The target is a NUDIX hydrolase from Streptomycetaceae, a member of a large enzyme family that typically cleaves nucleoside diphosphates linked to other groups. The sequence shown may be one domain of it.

Target sequence: MVVPAPRLRRVALVVLLDRCRRTALLVQWAGAWAPLAGGVGFGSSYEVAAAAVARVRTGSAEVRYGAVVGHVWATGPAWSGTRVERRLLLAVPAGPLDAQAVRNLAEAGPLPARWWTAAELRESGVPVRPPELPEVVDGYLDGRLPDGPLTLDWR

What does the binding site offer? Four target arginines, R7, R9, R86 and R129, supply positive charge. Two target tryptophans, W29 and W79, offer broad aromatic surfaces. G38, G39 and G41 leave exposed backbone with little side chain in the way, and A49, A52, V53 and V56 form a small nonpolar patch on a helix. P110 and L111 lie at one edge.

The binder is an 89-residue miniprotein that meets this site mainly through its β-strands. Every structure and every binding effect discussed here is a computer prediction, not a measurement, so whether any of these designs really binds is unknown.

Starting binder sequence: MSEEEREDLEAFRKLMELAEKRDHSPVEVVIKGKKYTVKFVDGEAEKIGNTIYAEFDLRLADGSFMDVNIAYDAEKDVVVHLYAFTYRQ

Predicted complex (target, then binder):
Amino acid sequence: MVVPAPRLRRVALVVLLDRCRRTALLVQWAGAWAPLAGGVGFGSSYEVAAAAVARVRTGSAEVRYGAVVGHVWATGPAWSGTRVERRLLLAVPAGPLDAQAVRNLAEAGPLPARWWTAAELRESGVPVRPPELPEVVDGYLDGRLPDGPLTLDWR
Amino acid sequence: MSEEEREDLEAFRKLMELAEKRDHSPVEVVIKGKKYTVKFVDGEAEKIGNTIYAEFDLRLADGSFMDVNIAYDAEKDVVVHLYAFTYRQ
């Protein structure tokens, strides 16, 4: 008798950053402001999925992807027996964004979207998922993130 | 209800059924006005209030992946958001 192993679903979380304005593009999903997200296909990688998510949003604008900066260890509320792992990647456009590009990126998808500074997120008190996002964004922009990925919550 | 809204709701129902049954058989769905033959690979759903937020990882006939994200209002029985993207391995 073979006992099935729990299935692992992998999700890439992608934060598009505007370094000049110190803002992160977030969307409203599932009751919170969250990064762009995309499932990682079997046999694929977080980096490939993250690139696809970013490319859909930017319309093929050139972006640089950092190493994985955060890891969410959670058993999701997915269908029975499925565990969900999430990894957070930051995507930085290759060149500066002008005001029209900033507006276009916020308006490119069907979900409500907004560019946020970390300070705005903290001051507003809006739900943010993962809740550590403001600290991750500021940490990255200030060059203070540790070498390995941070452990993040999903609540 | 518009044709797109009807197609979105039909896609949601097909994909949810496949996910609940863990059925990986090929099915046809219409996503953003285009017909695809897809296999359900995995996904998740979360209910918040009267809205179900579902994410489906699919495999297309040509071997590429499609990620479909749906917000479904269970009270009104309508898909209020759907977005999808496709990528190669």

## Variant 1: E44Y and A71G

Problem: E44 is on the binder's strand 2 and A71 on its strand 4. What happens when E44Y replaces an acid with an aromatic ring while A71G removes a small side chain?

Solution: Predicted binding is greatly reduced, and the parent sequence stays as it is. In the parent, E44 forms salt bridges with target R9 and R86, and A71 packs against target W29. The variant's placement is too uncertain to read new contacts. Tyrosine has no negative charge to offer the arginines, which probably hurts, but the two mutations are not separated.

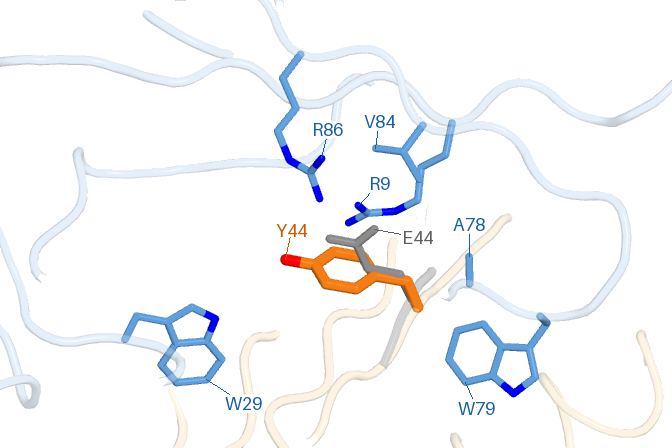
Close-up of E44Y laid onto the parent's pose, with the old side chain gray, the new one orange and target residues R9, W29, A78, W79, V84 and R86 blue. Here and below, any dashes link polar atoms that lie close in one sampled model; the text goes by what most predictions agree on, which may be fewer bonds.

## Variant 2: E44K and D67K

Problem: Now two acids become lysines, E44K on strand 2 and D67K on strand 4. Can this site accept the reversed charge?

Solution: The predicted effect is strongly negative, so the parent sequence is kept. E44 pairs with target R9 and R86, while the side chain of D67 hydrogen-bonds to the backbone of G39 and packs on G38. No dependable pose replaces these contacts. Lysine at 44 would likely repel the arginines, though the share of each mutation is unknown.

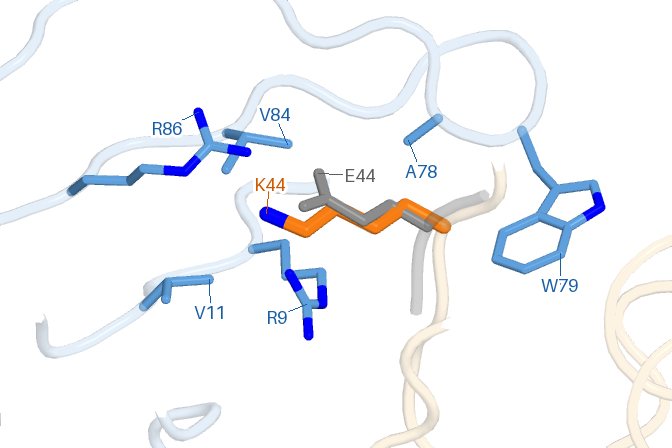
Close-up of E44K laid onto the parent's pose, with target residues R9, V11, A78, W79, V84 and R86.

## Variant 3: N50D and N69Y

Problem: N50D adds a negative charge in a binder loop, and N69Y puts a large aromatic residue on strand 4. What does the pair do?

Solution: This variant is predicted to bind much more tightly, and it becomes the new parent sequence. Residue 50 has no steady target contact before or after. Residue 69 packs on target W29 in both cases, and tyrosine plausibly offers that ring a larger aromatic partner than asparagine does. The gain comes despite losing the backbone hydrogen bond from V41 to R7 and the packing of A71 on W29. N69Y is the likelier contributor, but it is not tested alone.

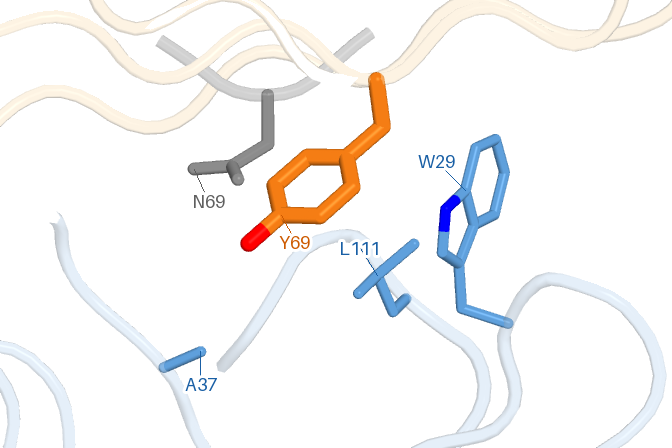
Close-up of N69Y, with target residues W29, A37 and L111.

## Variant 4: E55F and Y87L

Problem: E55F, on strand 3, trades an acid for an aromatic ring. Y87L, on strand 5, trades a tyrosine for a purely nonpolar side chain. Is more greasy surface helpful?

Solution: Predicted binding is reduced, and the parent sequence stands. E55 has a salt bridge with target R9 and a hydrogen bond to W29; F55 only packs on R9. Y87 hydrogen-bonds to the backbone of G39 and packs on A52, whereas L87 packs on V56. The pose also shifts, and D42 gains a salt bridge with R9. Lost polar partnerships are a reasonable explanation, with the blame still undivided.

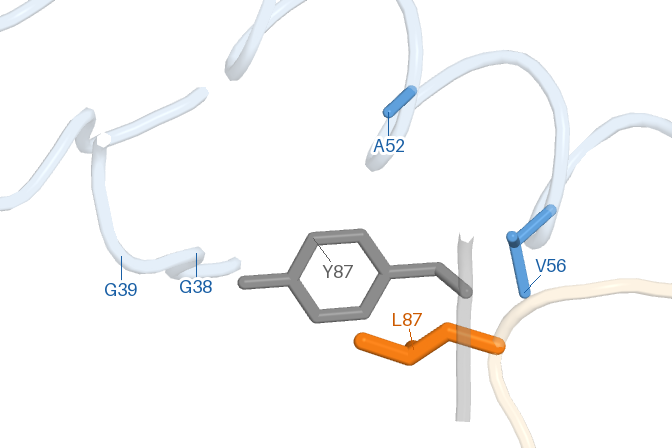
Close-up of Y87L, with target residues G38, G39, A52 and V56.

## Variant 5: Y53S and F85L

Problem: Two aromatic residues shrink at once, Y53S on strand 3 and F85L on strand 5. How much do the rings matter?

Solution: The pair is predicted to be severely deleterious, so the parent sequence remains. Y53 packs on target W29 and A30, and F85 packs on V56. The model gives no trustworthy placement for the replacements. Losing aromatic bulk at two positions probably weakens the nonpolar contact, but which loss matters more cannot be told.

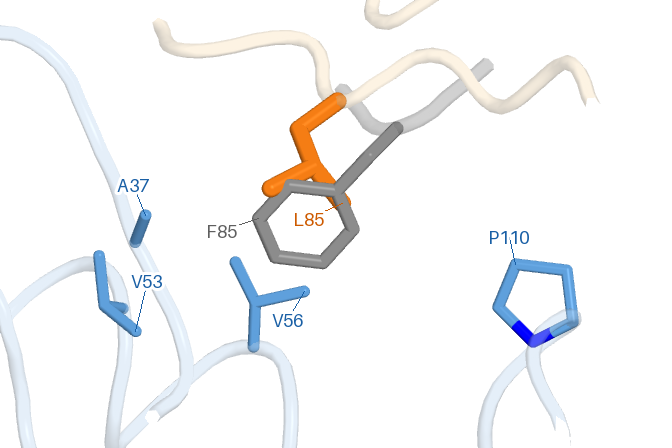
Close-up of F85L laid onto the parent's pose, with target residues A37, V53, V56 and P110.

## Variant 6: E44I

Problem: Strand 2 position 44 changes alone, from an acid to a nonpolar side chain. Can packing stand in for charge?

Solution: This variant is predicted to bind more weakly, and the parent sequence is retained. E44 makes salt bridges with target R9 and R86. I44 packs on R9 and V84 instead. The new packing does not appear to repay the lost charge pairing, and here no second mutation clouds the reading.

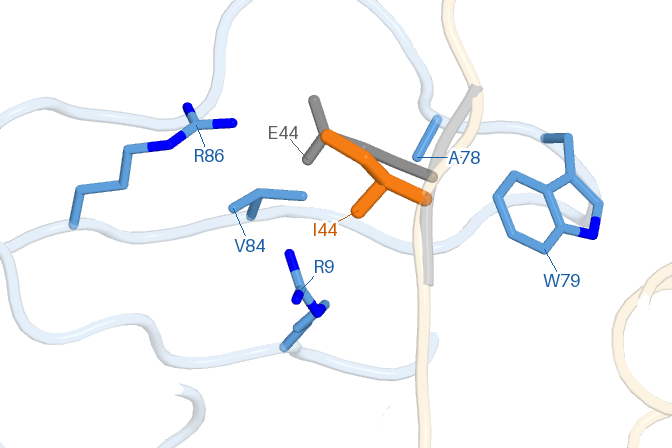
Close-up of E44I, with target residues R9, A78, W79, V84 and R86.

## Variant 7: R22G

Problem: R22 lies in a binder loop. R22G removes its whole side chain, charge included. What is that side chain worth?

Solution: Predicted binding is improved, and R22G joins the parent sequence. R22 hydrogen-bonds to the backbone of target S80 and packs on it, while G22 has no steady contact. Meanwhile, E44 gains packing on R9, A78 and V84. In the starting design R22 also sits near target R7, so removing a like charge may help outweigh the lost bond.

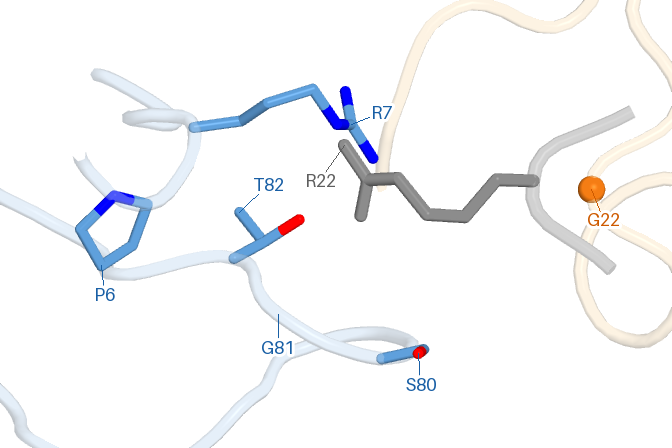
Close-up of R22G, with target residues P6, R7, S80, G81 and T82.

## Variant 8: E44L and A54L

Problem: E44L again makes position 44 nonpolar, now with A54L enlarging a small strand 3 residue. Does leucine fare well here?

Solution: The predicted effect is strongly negative, leaving the parent sequence unchanged. E44 loses its salt bridges with target R9 and R86, and L44 keeps only packing on R9 and V84. Residue 54 makes only slight contact with W29 either way. The pose shifts, costing the D42 salt bridge with R7 and the E55 hydrogen bond to W29. The missing charge at 44 fits the decline, though A54L may contribute.

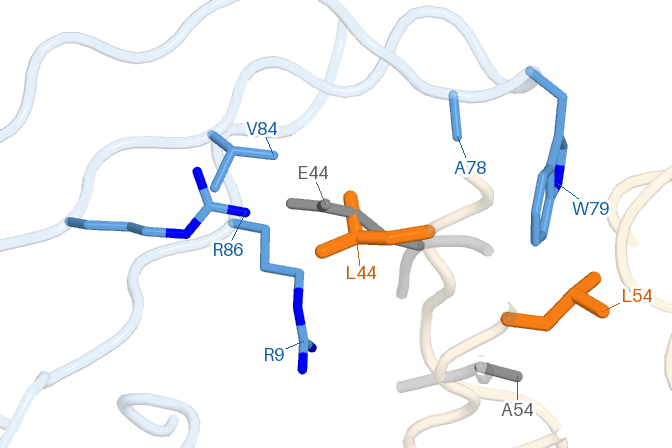
Close-up of E44L and A54L, with target residues R9, A78, W79, V84 and R86.

## Variant 9: E55F

Problem: E55F returns, this time without a partner. What does this strand 3 mutation do by itself?

Solution: It is predicted to be deleterious, and the parent sequence carries on. E55's salt bridge with target R9 and its hydrogen bond and packing with W29 give way to F55 packing on R9. The pose shifts, and Q89 gains hydrogen bonds to the backbone of G39 and G41, evidently without full compensation. A neutral ring cannot replace the acid's charge pairing with R9.

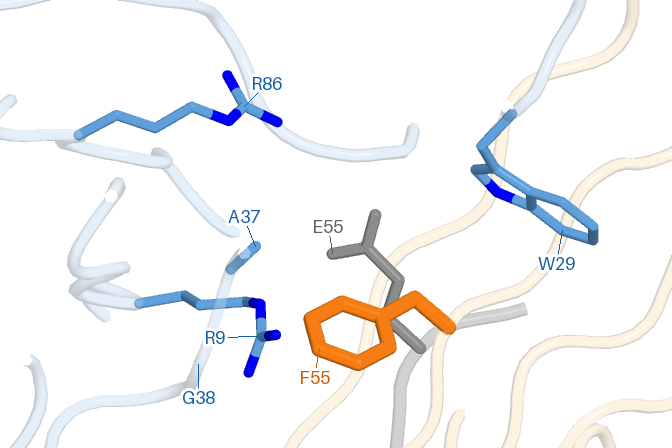
Close-up of E55F, with target residues R9, W29, A37, G38 and R86.

## Variant 10: F65I and I70V

Problem: Both mutations are on strand 4, and both keep a nonpolar side chain. Does it matter that F65I gives up a ring and I70V trims a little bulk?

Solution: Predicted binding is reduced, so the parent sequence holds. F65 packs on target G41 and S44, but I65 makes only slight contact with G39 and G41. Residue 70 is marginal to W29 before and after. The pose shifts, and E55 loses its packing on W29. Phenylalanine's broad, flat ring probably covers the glycine-rich loop better, although the mutations are not tested apart.

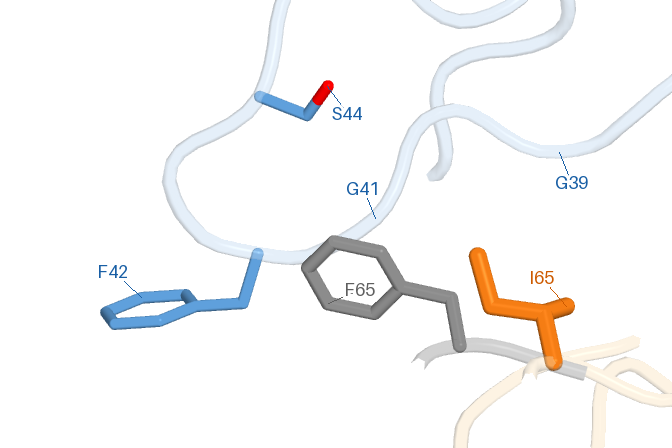
Close-up of F65I, with target residues G39, G41, F42 and S44.

## Variant 11: F85Y

Problem: F85Y, on strand 5, keeps the aromatic ring but adds a hydroxyl group. Is so small a change tolerated?

Solution: This variant is predicted to bind more weakly, and the parent sequence stays in place. F85 packs on target G38, A52, V53 and V56; Y85 keeps only V53 and V56. D67 also loses its packing on G38. An added polar group probably suits this largely nonpolar patch poorly.

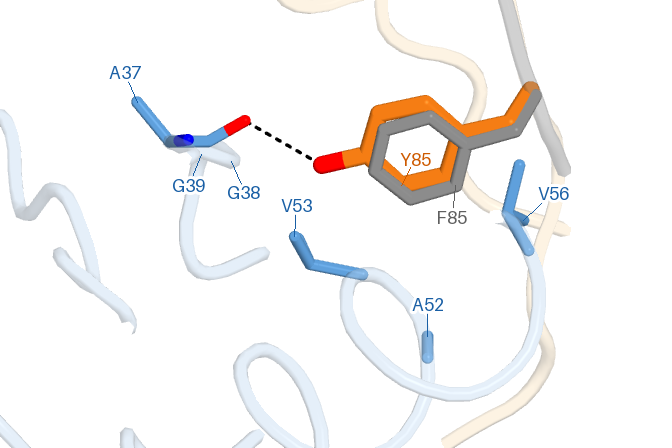
Close-up of F85Y, with target residues A37, G38, G39, A52, V53 and V56.

## Variant 12: S64E and D67E

Problem: On strand 4, S64E adds an acid and D67E lengthens one without changing its charge. What can the extra reach do?

Solution: The pair is predicted to be beneficial, and both mutations enter the parent sequence. Residue 64 has no steady target contact before or after. E67 keeps the side-chain hydrogen bond to the backbone of G39 and packs on both G38 and G39, where D67 packs on G38 alone. Y83 also gains a hydrogen bond to the backbone of A37, while E44 loses some packing. The longer acid may fit the glycines better, but S64E's share is unresolved.

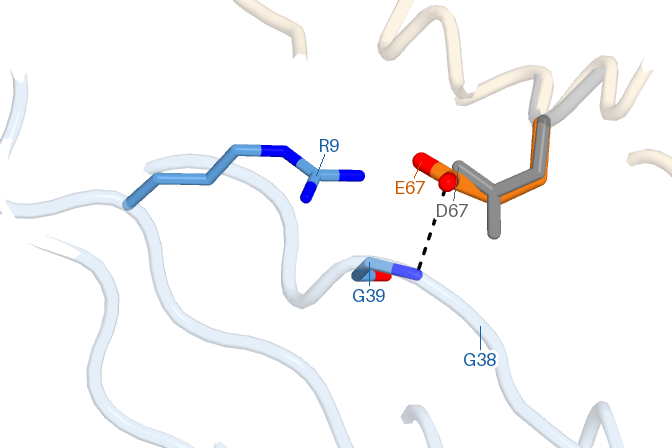
Close-up of D67E, with target residues R9, G38 and G39.

## Variant 13: A54R

Problem: A54R places a long, positively charged side chain on strand 3. Is there room for a useful new contact?

Solution: The predicted effect is negative, and the parent sequence is unchanged. A54 has only slight contact with target W29, and R54 does gain packing on W79. However, M16 loses its packing on W79, and E55 loses its hydrogen bond to W29. The large side chain probably gains one contact at the expense of others.

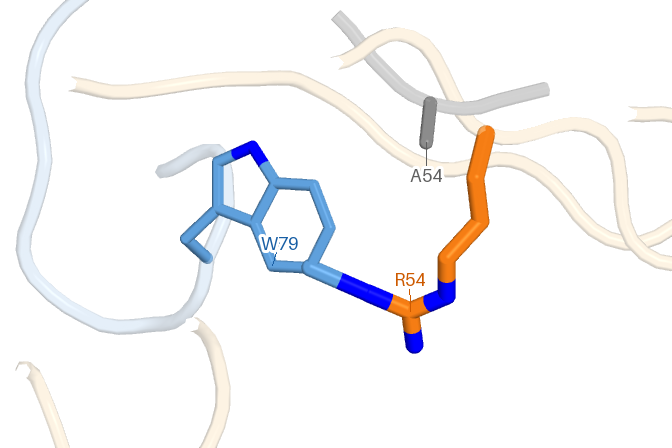
Close-up of A54R, with target residue W79.

## Variant 14: K32R and R88K

Problem: Two loop residues swap one positive side chain for another, K32R and R88K. Does the exact choice matter?

Solution: Predicted binding is essentially unchanged, and the parent sequence is kept. K32 has slight contact with target P110, which R32 lacks; residue 88 stays marginal to V48. The backbone hydrogen bond from V41 to R7 is lost, with no clear cost. Conserved charge and sparse contact fit a neutral result.

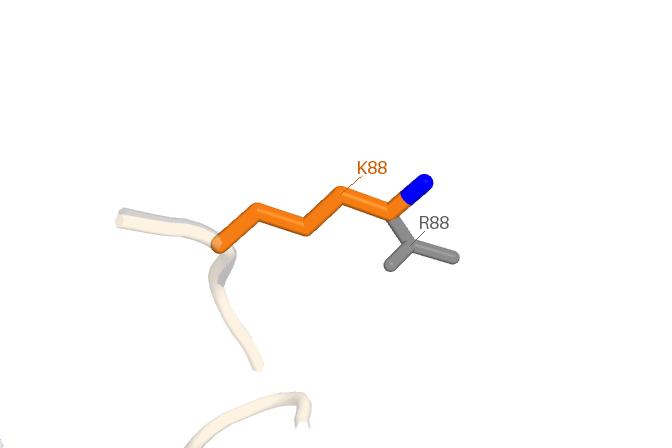
Close-up of R88K, where no target residue is close enough to be drawn.

## Variant 15: D57E and Y69D

Problem: D57E lengthens an acid on strand 3, while Y69D replaces an aromatic residue on strand 4 with an acid. How do they fare together?

Solution: Predicted binding is greatly reduced, so the parent sequence remains. D57's salt bridge with target R9 fades to slight contact with R9, V40 and G41. Y69 packs on W29 and A37, but D69 only on W29. E67 gains a salt bridge with R9 yet loses its packing on G38 and G39. Weaker charge pairing and a missing ring both fit the result, and neither can be singled out.

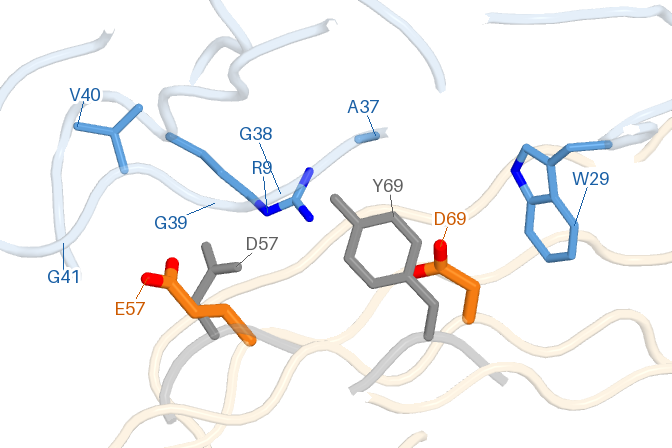
Close-up of Y69D and D57E, with target residues R9, W29, A37, G38, G39, V40 and G41.

## Variant 16: D57E

Problem: D57E now stands alone, with the same charge and a longer side chain. Is one acid as good as another here?

Solution: This variant is predicted to bind far more weakly, and the parent sequence stays. D57 forms a salt bridge with target R9, while E57 makes only slight contact with it. E55 loses its hydrogen bond to W29, F56 its packing on W79, and F65 its packing on G41. The longer acid apparently fits this spot badly, disturbing its neighbors as well.

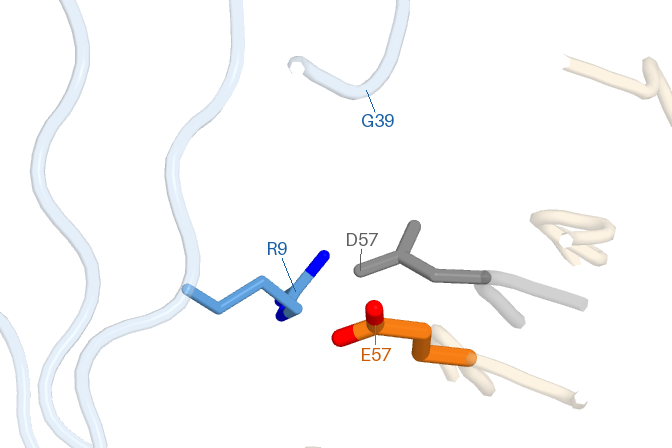
Close-up of D57E, with target residues R9 and G39.

## The final design

The best design overall is the parent sequence left standing after Variant 12. It carries N50D, N69Y, R22G, S64E and D67E, and its predicted binding is far better than that of the starting design.

Final binder sequence: MSEEEREDLEAFRKLMELAEKGDHSPVEVVIKGKKYTVKFVDGEAEKIGDTIYAEFDLRLADGEFMEVYIAYDAEKDVVVHLYAFTYRQ

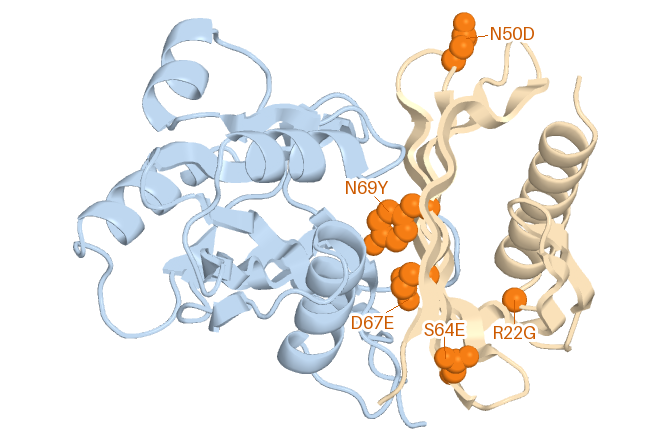
The whole final complex, with the target pale blue, the binder pale orange and the side chains that differ from the start shown as orange spheres.

## What this target wants from a binder

The predictions favor acids facing the target's arginines. Position 44 should stay glutamate: isoleucine alone lowers predicted binding, and tyrosine, lysine and leucine do so in combinations. Position 55 also favors glutamate over phenylalanine. Position 57 favors aspartate specifically, since glutamate alone is much worse. Length matters as well as charge.

At position 67, an acid that reaches the backbone of G39 looks useful. Glutamate appears in an improved pair and lysine in a much poorer one, but neither is isolated.

Aromatic residues suit the tryptophans, the glycines and the helix patch. Position 85 favors phenylalanine over tyrosine; its leucine version is tested only alongside Y53S. Tyrosine at 69 probably helps against W29, and phenylalanine at 65 and tyrosines at 53 and 87 look worth keeping, though the evidence at these four positions comes from paired mutations.

What should be avoided? The predictions disfavor exchanging the acids at 44 and 55 for nonpolar bulk, and placing arginine at 54. They favor glycine over arginine at 22, near target R7. Positions 32 and 88 tolerate a swap between lysine and arginine. A new contact is worth having only if the established ones survive it.